# Side-chain changes in a minibinder against bacterial ribosomal protein uL10

Target sequence, large ribosomal subunit protein uL10: MPSSKNIEAVAELSDKLVRAKAIYFTDYLGLDVGSITDLRSQFFQADVEYTVAKNTLLKIAAKQNKIKGLDEFLTGPTAIAISYDEPTSPAKVIKSFAKVHDKPRVKGILFEGDVLDGSEFKRLADLPSKIELLSQLVAMLQSSMSKLVNTLNAPLTNVANVLNNLKEQKT

Starting binder sequence, 80 residues: SFALYLRAHRELQRARRRIAEAERAFARRVREIRERARRAGGGDPRIRRRARREEQRALARAQAEVIRLVLPQLQLILRL

Backbone model:
């Protein structure tokens, strides 16, 4: 018989599975107290929830939400990194942290309904966030409008300008 | 989804390339307008005014083309 506490824990995990844009399932084995404290701080700064979760409860919550493919990597100690806003944020934190600590290991990823192999976190970390994509787009537009106007202000290419540019290049 | 993020990133880079092409096409058009005006009598004020009007129309078309390339990207990113 499941305990009242376990029923509540499954309900909480089920809610997180539905609400999250991404969940990264990590193995925290081999991290000392200082290192895991640092990792928790970095997740907190990135607005990423990081918590230990029992594999049996995760499997129950996943089944309740008809999420398939998680059982294959839910073995050993598991902590979940959850983002509700930007699904690439946890990957970026893990990548940055792993450069120094070579940990944690990413067991698997639930990314907006898609179950991904844990090794995919490196690709996800390299993706620009939604805000970064918007910033790049705005920059492209502003740069292009400036370039078009500057084209009208520039004279036709002439030999003198080309020769002057070549003379001013130094070894 | 992951597929949507990959698509948004890929399509933004494709749009960047197409915008660069549009910018180059506009630069070529401006050079053509100015060269034609020079050959037709570059000192004549009527020819210069016509060339300037052609340049402004070409600018408006190029700006519209860039906006046409940007808007679908904005829509795609907002879906993320």
């Amino acid at each position: 018989m499941p305990s009242s506490k376990n029923i509540e824990a499954v309900a909480e995990l089920s809610d997180k599975l539905v609400r999250a844009k991404a969940i990264y399932f990590t193995d925290y084995l081999g991290l000392d107290v200082g290192s895991i404290t640092d990792l928790r701080s970095q997740f907190f700064q990135a607005d990423v929830e990081y918590t230990v979760a029992k594999n049996t409860l995760l499997k129950i919550a996943a089944k309740q939400n008809k999420i398939k493919g998680l059982d294959e990597f839910l073995t050993g100690p598991t902590a979940i990194a959850i983002s509700y806003d930007e699904p690439t944020s946890p990957a970026k934190v893990i990548k940055s942290f792993a450069k120094v600590h070579d940990k944690p290991r990413v067991k698997g990823i639930l990314f907006e309904g898609d179950v991904l192999d844990g090794s995919e976190f490196k690709r996800l970390a390299d993706l620009p966030s939604k805000i970064e994509l918007l910033s790049q787009l705005v920059a492209m537009l502003q740069s292009s409008m400036s370039k078009l106007v500057n084209t009208l202000n520039a004279p036709l290419t002439n030999v003198a300008n080309v020769l002057n540019n070549l003379k001013e290049q130094k070894t | 989804s992951f597929a949507l993020y990959l698509r948004a990133h890929r399509e933004l880079q494709r749009a960047r390339r197409r915008i660069a092409e549009a910018e180059r096409a506009f630069a070529r058009r401006v050079r053509e307008i100015r060269e034609r005006a020079r050959r037709a009598g570059g000192g004549d004020p009527r020819i210069r005014r016509r060339a300037r009007r052609e340049e402004q129309r070409a600018l408006a078309r190029a700006q519209a083309e860039v906006i046409r390339l940007v808007l679908p990207q904005l829509q795609l990113i907002l879906r993320l």

The site ran from a patch around target Phe111 and Glu112 along a helical stretch rich in leucine and methionine, from Leu133 to Leu152. The binder's first helix began at the patch and followed this stretch, while its second helix returned alongside. All structures and effects on binding described here were inferred by computation, and none was measured.

## 1. p.Phe26Leu

The change p.Phe26Leu in the first helix was predicted to be harmless but no help, and was not kept. The phenylalanine ring had rested against target Leu148, Thr151 and Leu152. The smaller leucine lost Leu152, although binder Leu59 gained target Val149, possibly in compensation.

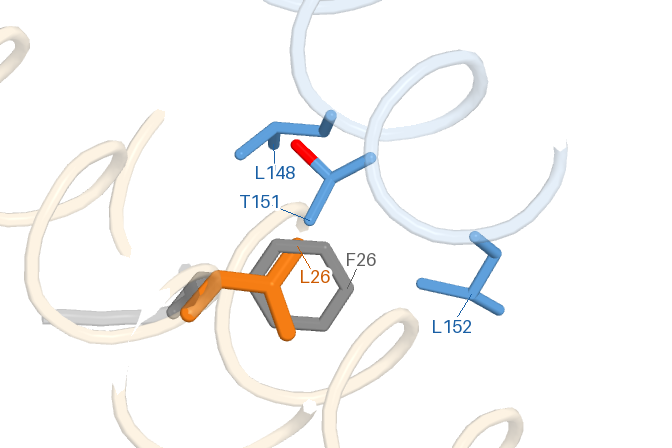
The change p.Phe26Leu, with the old side chain in gray, the new in orange, and target Leu148, Thr151 and Leu152 in blue. Throughout, dashed lines are the polar contacts of just the one model drawn; the text follows the consensus of the predictions, so the two can differ.

## 2. p.Arg57Glu

With p.Arg57Glu, the binder was about as likely to bind, by the model, and the parent sequence stayed. Neither residue at this second-helix position made steady target contact, which probably explained why reversing the charge mattered little.

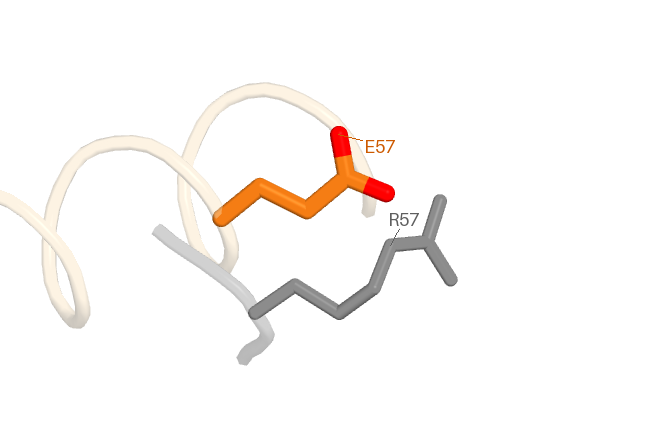
The change p.Arg57Glu, with no target residue near enough to draw.

## 3. p.Ala27Met and p.Arg38Asn

Combining p.Ala27Met and p.Arg38Asn gave a variant equivalent by the score, so neither was retained. Binder Ala27 had grazed target Thr151, whereas the longer methionine lay against Lys147. Binder Asn38 gave up the arginine's faint contact with target Leu156.

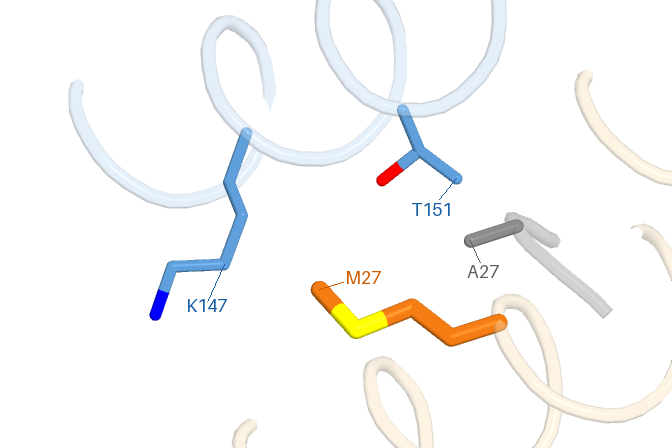
The change p.Ala27Met beside target Lys147 and Thr151.

## 4. p.Tyr5Leu and p.Leu12Arg

Two first-helix changes, p.Tyr5Leu and p.Leu12Arg, left predicted binding about the same and were set aside. Binder Tyr5 had hydrogen-bonded to target Glu86 and touched Pro87, Thr88, Phe111 and Leu127; leucine kept only Leu127. Binder Arg12 traded contacts with target Leu137 and Met140 for a hydrogen bond to Gln136. Opposing effects may have cancelled.

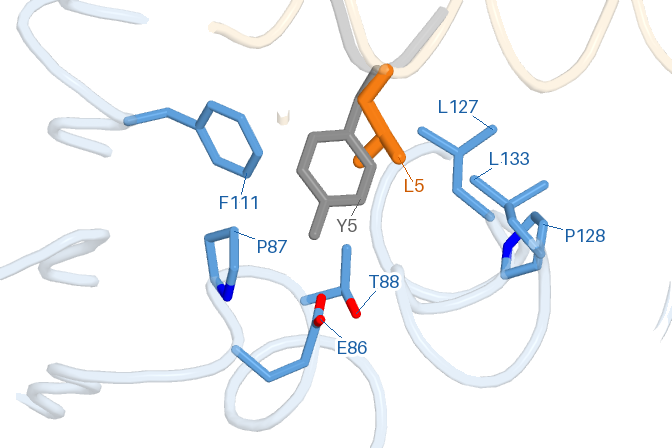
The change p.Tyr5Leu among target residues including Glu86, Pro87, Phe111 and Leu127.

## 5. p.Arg31Tyr and p.Leu78Phe

The pair p.Arg31Tyr and p.Leu78Phe was predicted to be neutral and was not adopted. Binder Tyr31 met target Val159 and Leu163, where arginine had met Leu156. In the second helix, Phe78 lost a backbone hydrogen bond to target Lys130 and only brushed that residue.

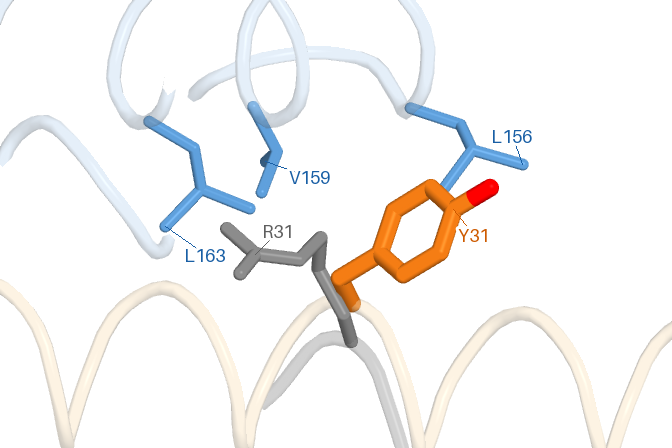
The change p.Arg31Tyr with target Leu156, Val159 and Leu163.

## 6. p.Leu12Gln, p.Arg57Glu and p.Leu69Ile

The variant carrying p.Leu12Gln, p.Arg57Glu and p.Leu69Ile was predicted to bind more tightly and became the parent sequence. Binder Leu12 had leaned on target Gln136, Leu137 and Met140. Glutamine, whose amide can donate and accept hydrogen bonds, kept Met140 and bonded to both Gln136 and the Leu133 backbone. Binder positions 57 and 69 had no steady target contact before or after, and p.Arg57Glu alone had been neutral. Gln12 was thus a plausible cause, although no variant isolated it.

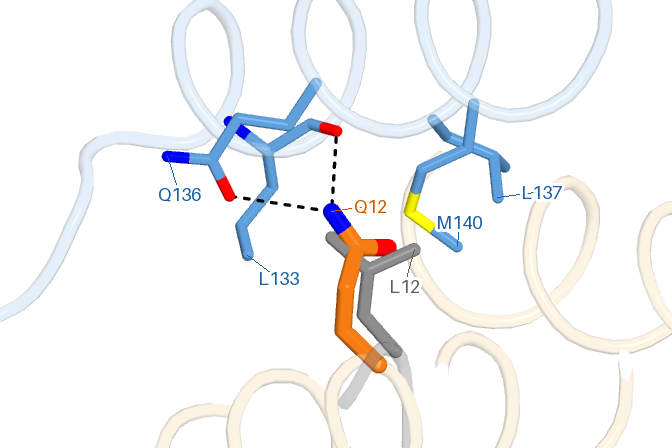
The change p.Leu12Gln with target Leu133, Gln136, Leu137 and Met140.

## 7. p.Glu55Asp

Shortening a second-helix side chain through p.Glu55Asp made the binder no more or less likely to bind, by the model. Both acids touched target Leu152, so the extra methylene appeared dispensable. The parent sequence kept glutamate.

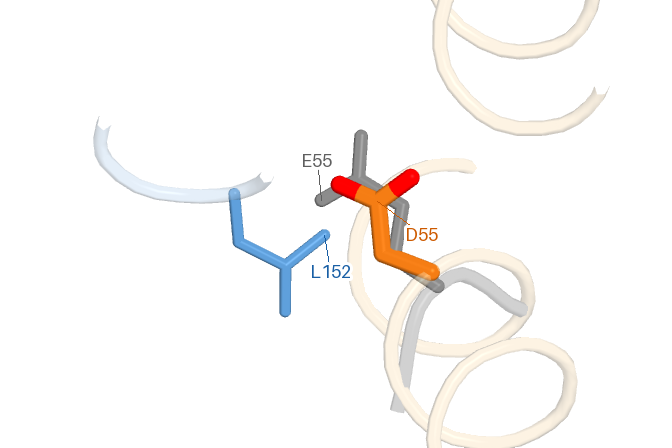
The change p.Glu55Asp next to target Leu152.

## 8. p.Tyr5His

On its own, p.Tyr5His was superior by the score and was carried forward. Histidine preserved the contacts with target Pro87 and Phe111, let go of Thr88, and hydrogen-bonded to Glu112 instead of Glu86. Nearby, binder Phe2 gained target Arg123 and Leu127 but lost a backbone bond to Asp114. The smaller polar ring may have suited this patch by engaging Glu112, which neither tyrosine nor leucine had done.

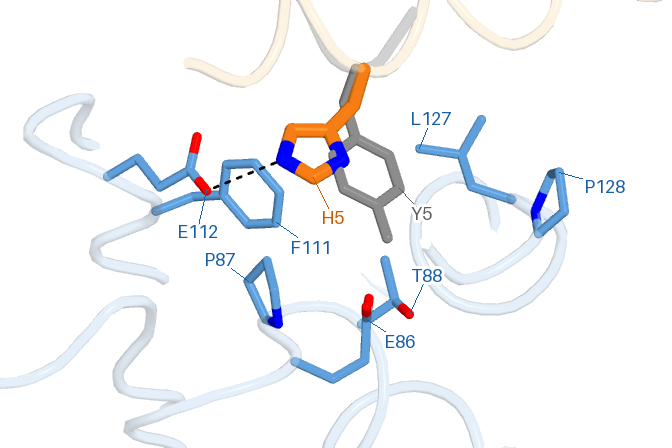
The change p.Tyr5His among target residues including Glu86, Pro87, Phe111 and Glu112.

## 9. p.Leu6Val and p.Gln56Leu

Together, p.Leu6Val and p.Gln56Leu were predicted to be helpful, and both entered the parent sequence. Binder Leu6 had only skimmed target Arg123 and Leu127, whereas the compact valine settled against Leu127. Position 56, in the second helix, stayed in marginal contact with target Leu152. A closer hydrophobic fit at position 6 was a possible reason, but the changes were not made separately.

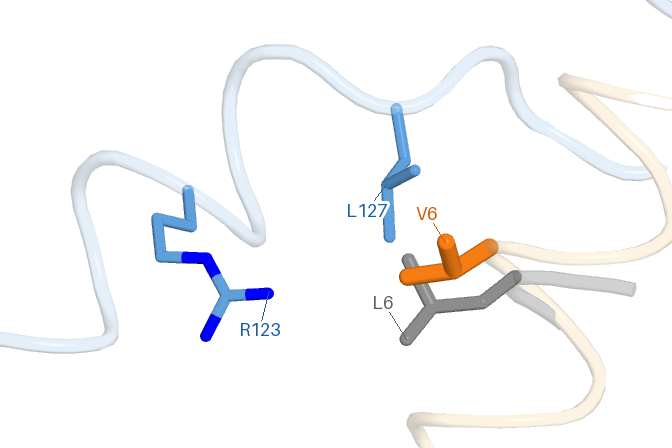
The change p.Leu6Val beside target Arg123 and Leu127.

## 10. p.Arg16Tyr and p.Leu78Ile

A variant with p.Arg16Tyr and p.Leu78Ile was level with the parent sequence by the score and did not replace it. Binder Tyr16 lay against target Met140, as arginine had. Binder Ile78 made a backbone hydrogen bond to target Lys130, where leucine now had only glancing contacts with Lys130 and Leu134.

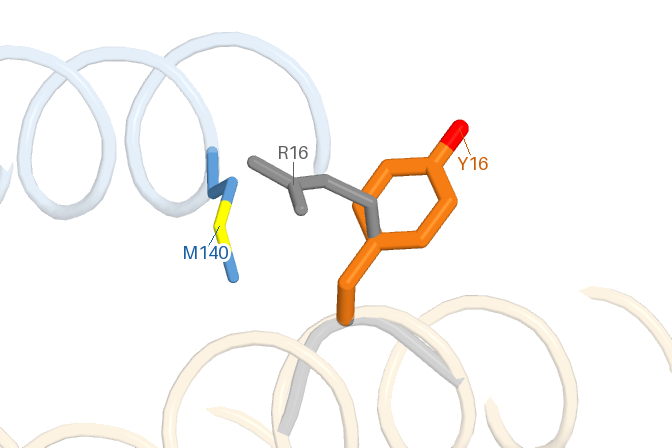
The change p.Arg16Tyr near target Met140, with the old binder laid onto the new pose.

## 11. p.Leu78Ile

Made alone, p.Leu78Ile was predicted to bind about as tightly as the parent sequence and was dropped. The backbone bond to target Lys130 appeared again without evident benefit. This suggested that the preceding pair had hidden no large opposing effects.

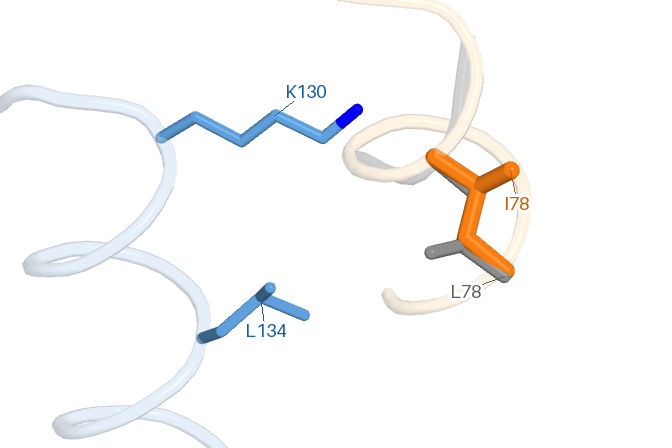
The change p.Leu78Ile with target Lys130 and Leu134.

## 12. p.Glu23Leu and p.Ala62Met

The changes p.Glu23Leu and p.Ala62Met made the binder less likely to bind, by the model, and were rejected. Binder Glu23 had formed a hydrogen bond with target Ser144 and a salt bridge with Lys147. Leucine kept the same neighbours but could form neither interaction. Binder Met62 touched target Leu148 as alanine had, while binder Val30 and Glu55 lost target Leu152, and binder Gln63 lost target Met145. Lost polar pairing, crowding by methionine, or both could have been responsible.

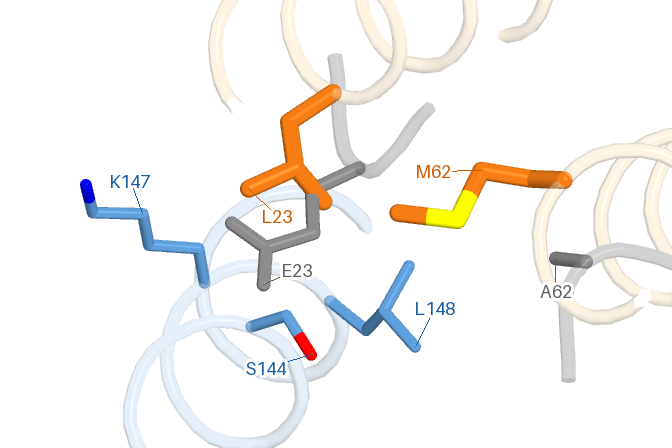
The changes p.Glu23Leu and p.Ala62Met with target Ser144, Lys147 and Leu148.

## 13. p.Val30Ile

The model rated p.Val30Ile harmless but without benefit, so valine stayed. Both branched side chains reached from the first helix to target Thr151 and Leu152, and the extra carbon found no new partner.

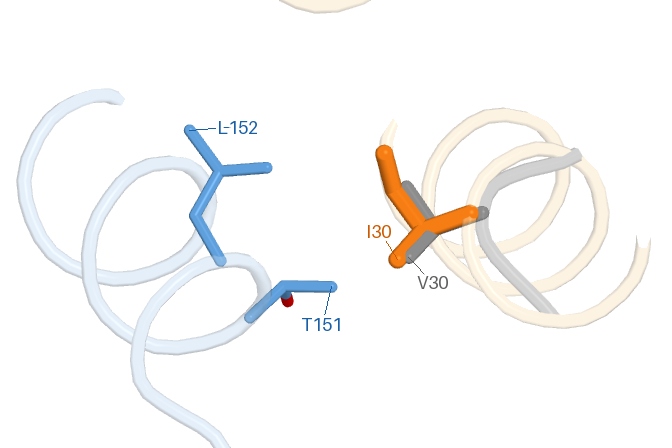
The change p.Val30Ile beside target Thr151 and Leu152.

## 14. p.Ser1Asp

At the binder's amino terminus, p.Ser1Asp was predicted to be harmful and was discarded. Serine had made a backbone hydrogen bond to target Glu112, whereas aspartate only grazed Phe111, Glu112 and Asp114. Repulsion between the new carboxylate and the two target acids was a likely explanation.

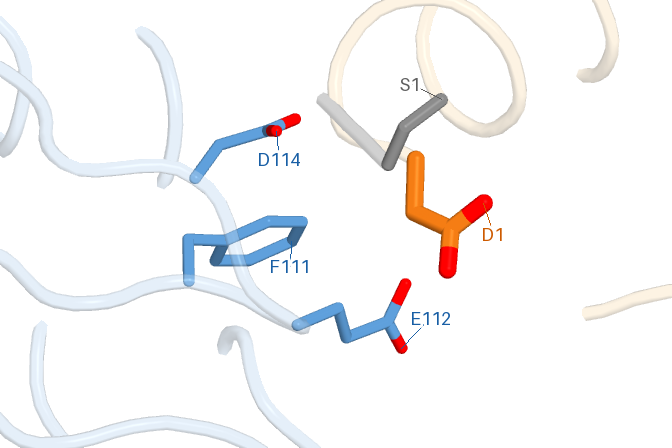
The change p.Ser1Asp near target Phe111, Glu112 and Asp114.

## 15. p.Phe26Leu

Applied to the current parent sequence, p.Phe26Leu was again equivalent by the score and was not kept. Leucine once more lost target Leu152 as binder Leu59 gained Val149. The salt bridge from binder Glu23 to target Lys147 also disappeared, suggesting that its loss alone did not explain variant 12.

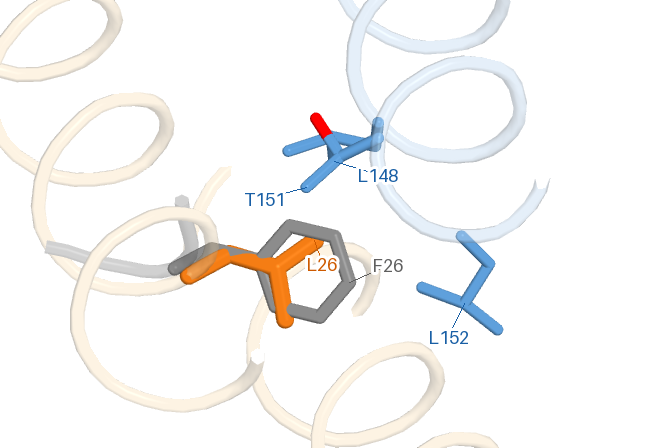
The change p.Phe26Leu with target Leu148, Thr151 and Leu152.

## 16. p.Arg52Ile

Predicted binding held steady with p.Arg52Ile, and the parent sequence remained. This second-helix arginine had scarcely reached target Leu152 and isoleucine made no steady contact, so there seemed little to lose.

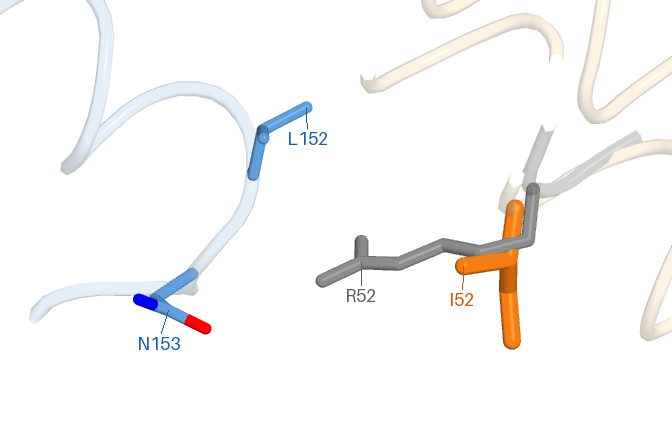
The change p.Arg52Ile near target Leu152 and Asn153.

## 17. p.His5Tyr

With the reversion p.His5Tyr, the binder was predicted to bind far more weakly, and histidine was retained. Tyrosine regained target Thr88 and the hydrogen bond to Glu86 but gave up the bond to Glu112, supporting Glu112 as the more useful partner. The contacts did not explain why this loss exceeded the gain in variant 8.

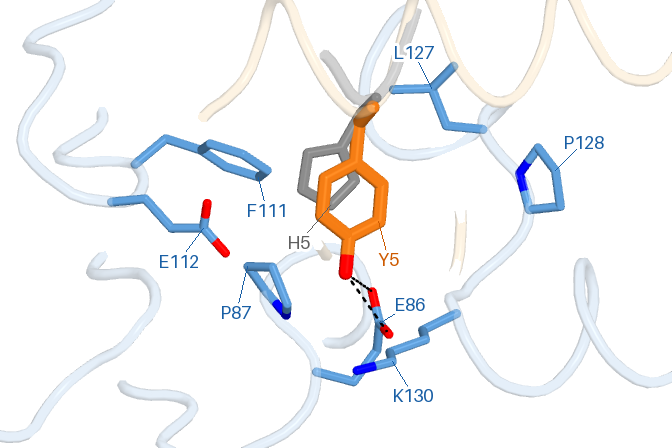
The change p.His5Tyr among target residues including Glu86, Pro87, Phe111 and Glu112.

## 18. p.Ile19Met and p.Leu56Ala

The combination of p.Ile19Met and p.Leu56Ala was about as likely to bind, by the model, and was not adopted. Binder Met19 rested on target Met140, which isoleucine had only brushed, and binder Ala56 lost a faint contact with target Leu152. This tolerance hinted, without proof, that Val6 had mattered more than Leu56 in variant 9.

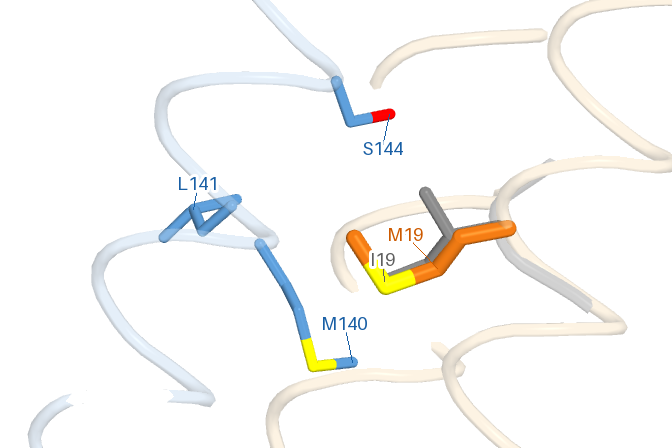
The change p.Ile19Met with target Met140, Leu141 and Ser144.

## The final design and what the target favored

The best design came from variant 9 and was far superior to the start by the score, with a confidently predicted interface. It carried p.Tyr5His, p.Leu6Val, p.Leu12Gln, p.Gln56Leu, p.Arg57Glu and p.Leu69Ile.

Final binder sequence: SFALHVRAHREQQRARRRIAEAERAFARRVREIRERARRAGGGDPRIRRRARREELEALARAQAEVIRIVLPQLQLILRL

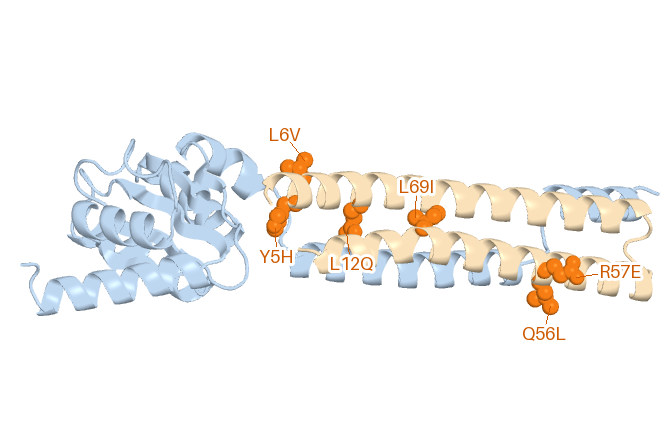
The whole final complex, with the target in pale blue, the binder in pale orange, and side chains that differ from the start as orange spheres.

The predictions favored a long hydrophobic face with well-placed polar partners. Binder Phe2 covered the patch around target Phe111, while binder Phe26, Val30, Leu59, Ala62, Val66, Ile67, Val70 and Ile77 lined the target's leucines and methionines. Leucine was tolerated at position 26 and isoleucine at 30.

The clearest preference was for histidine at binder position 5, bonded to target Glu112. Evidence from combined changes also favored a compact hydrophobic residue at 6 against target Leu127, an amide at 12 for target Leu133 and Gln136, and glutamate at 23 near target Ser144 and Lys147 together with alanine at 62.

The predictions argued against tyrosine at binder position 5, aspartate at 1, and leucine at 23 paired with methionine at 62. Changes at peripheral positions such as 52, 57 and 78 brought no predicted gain on their own, even when one added a hydrogen bond.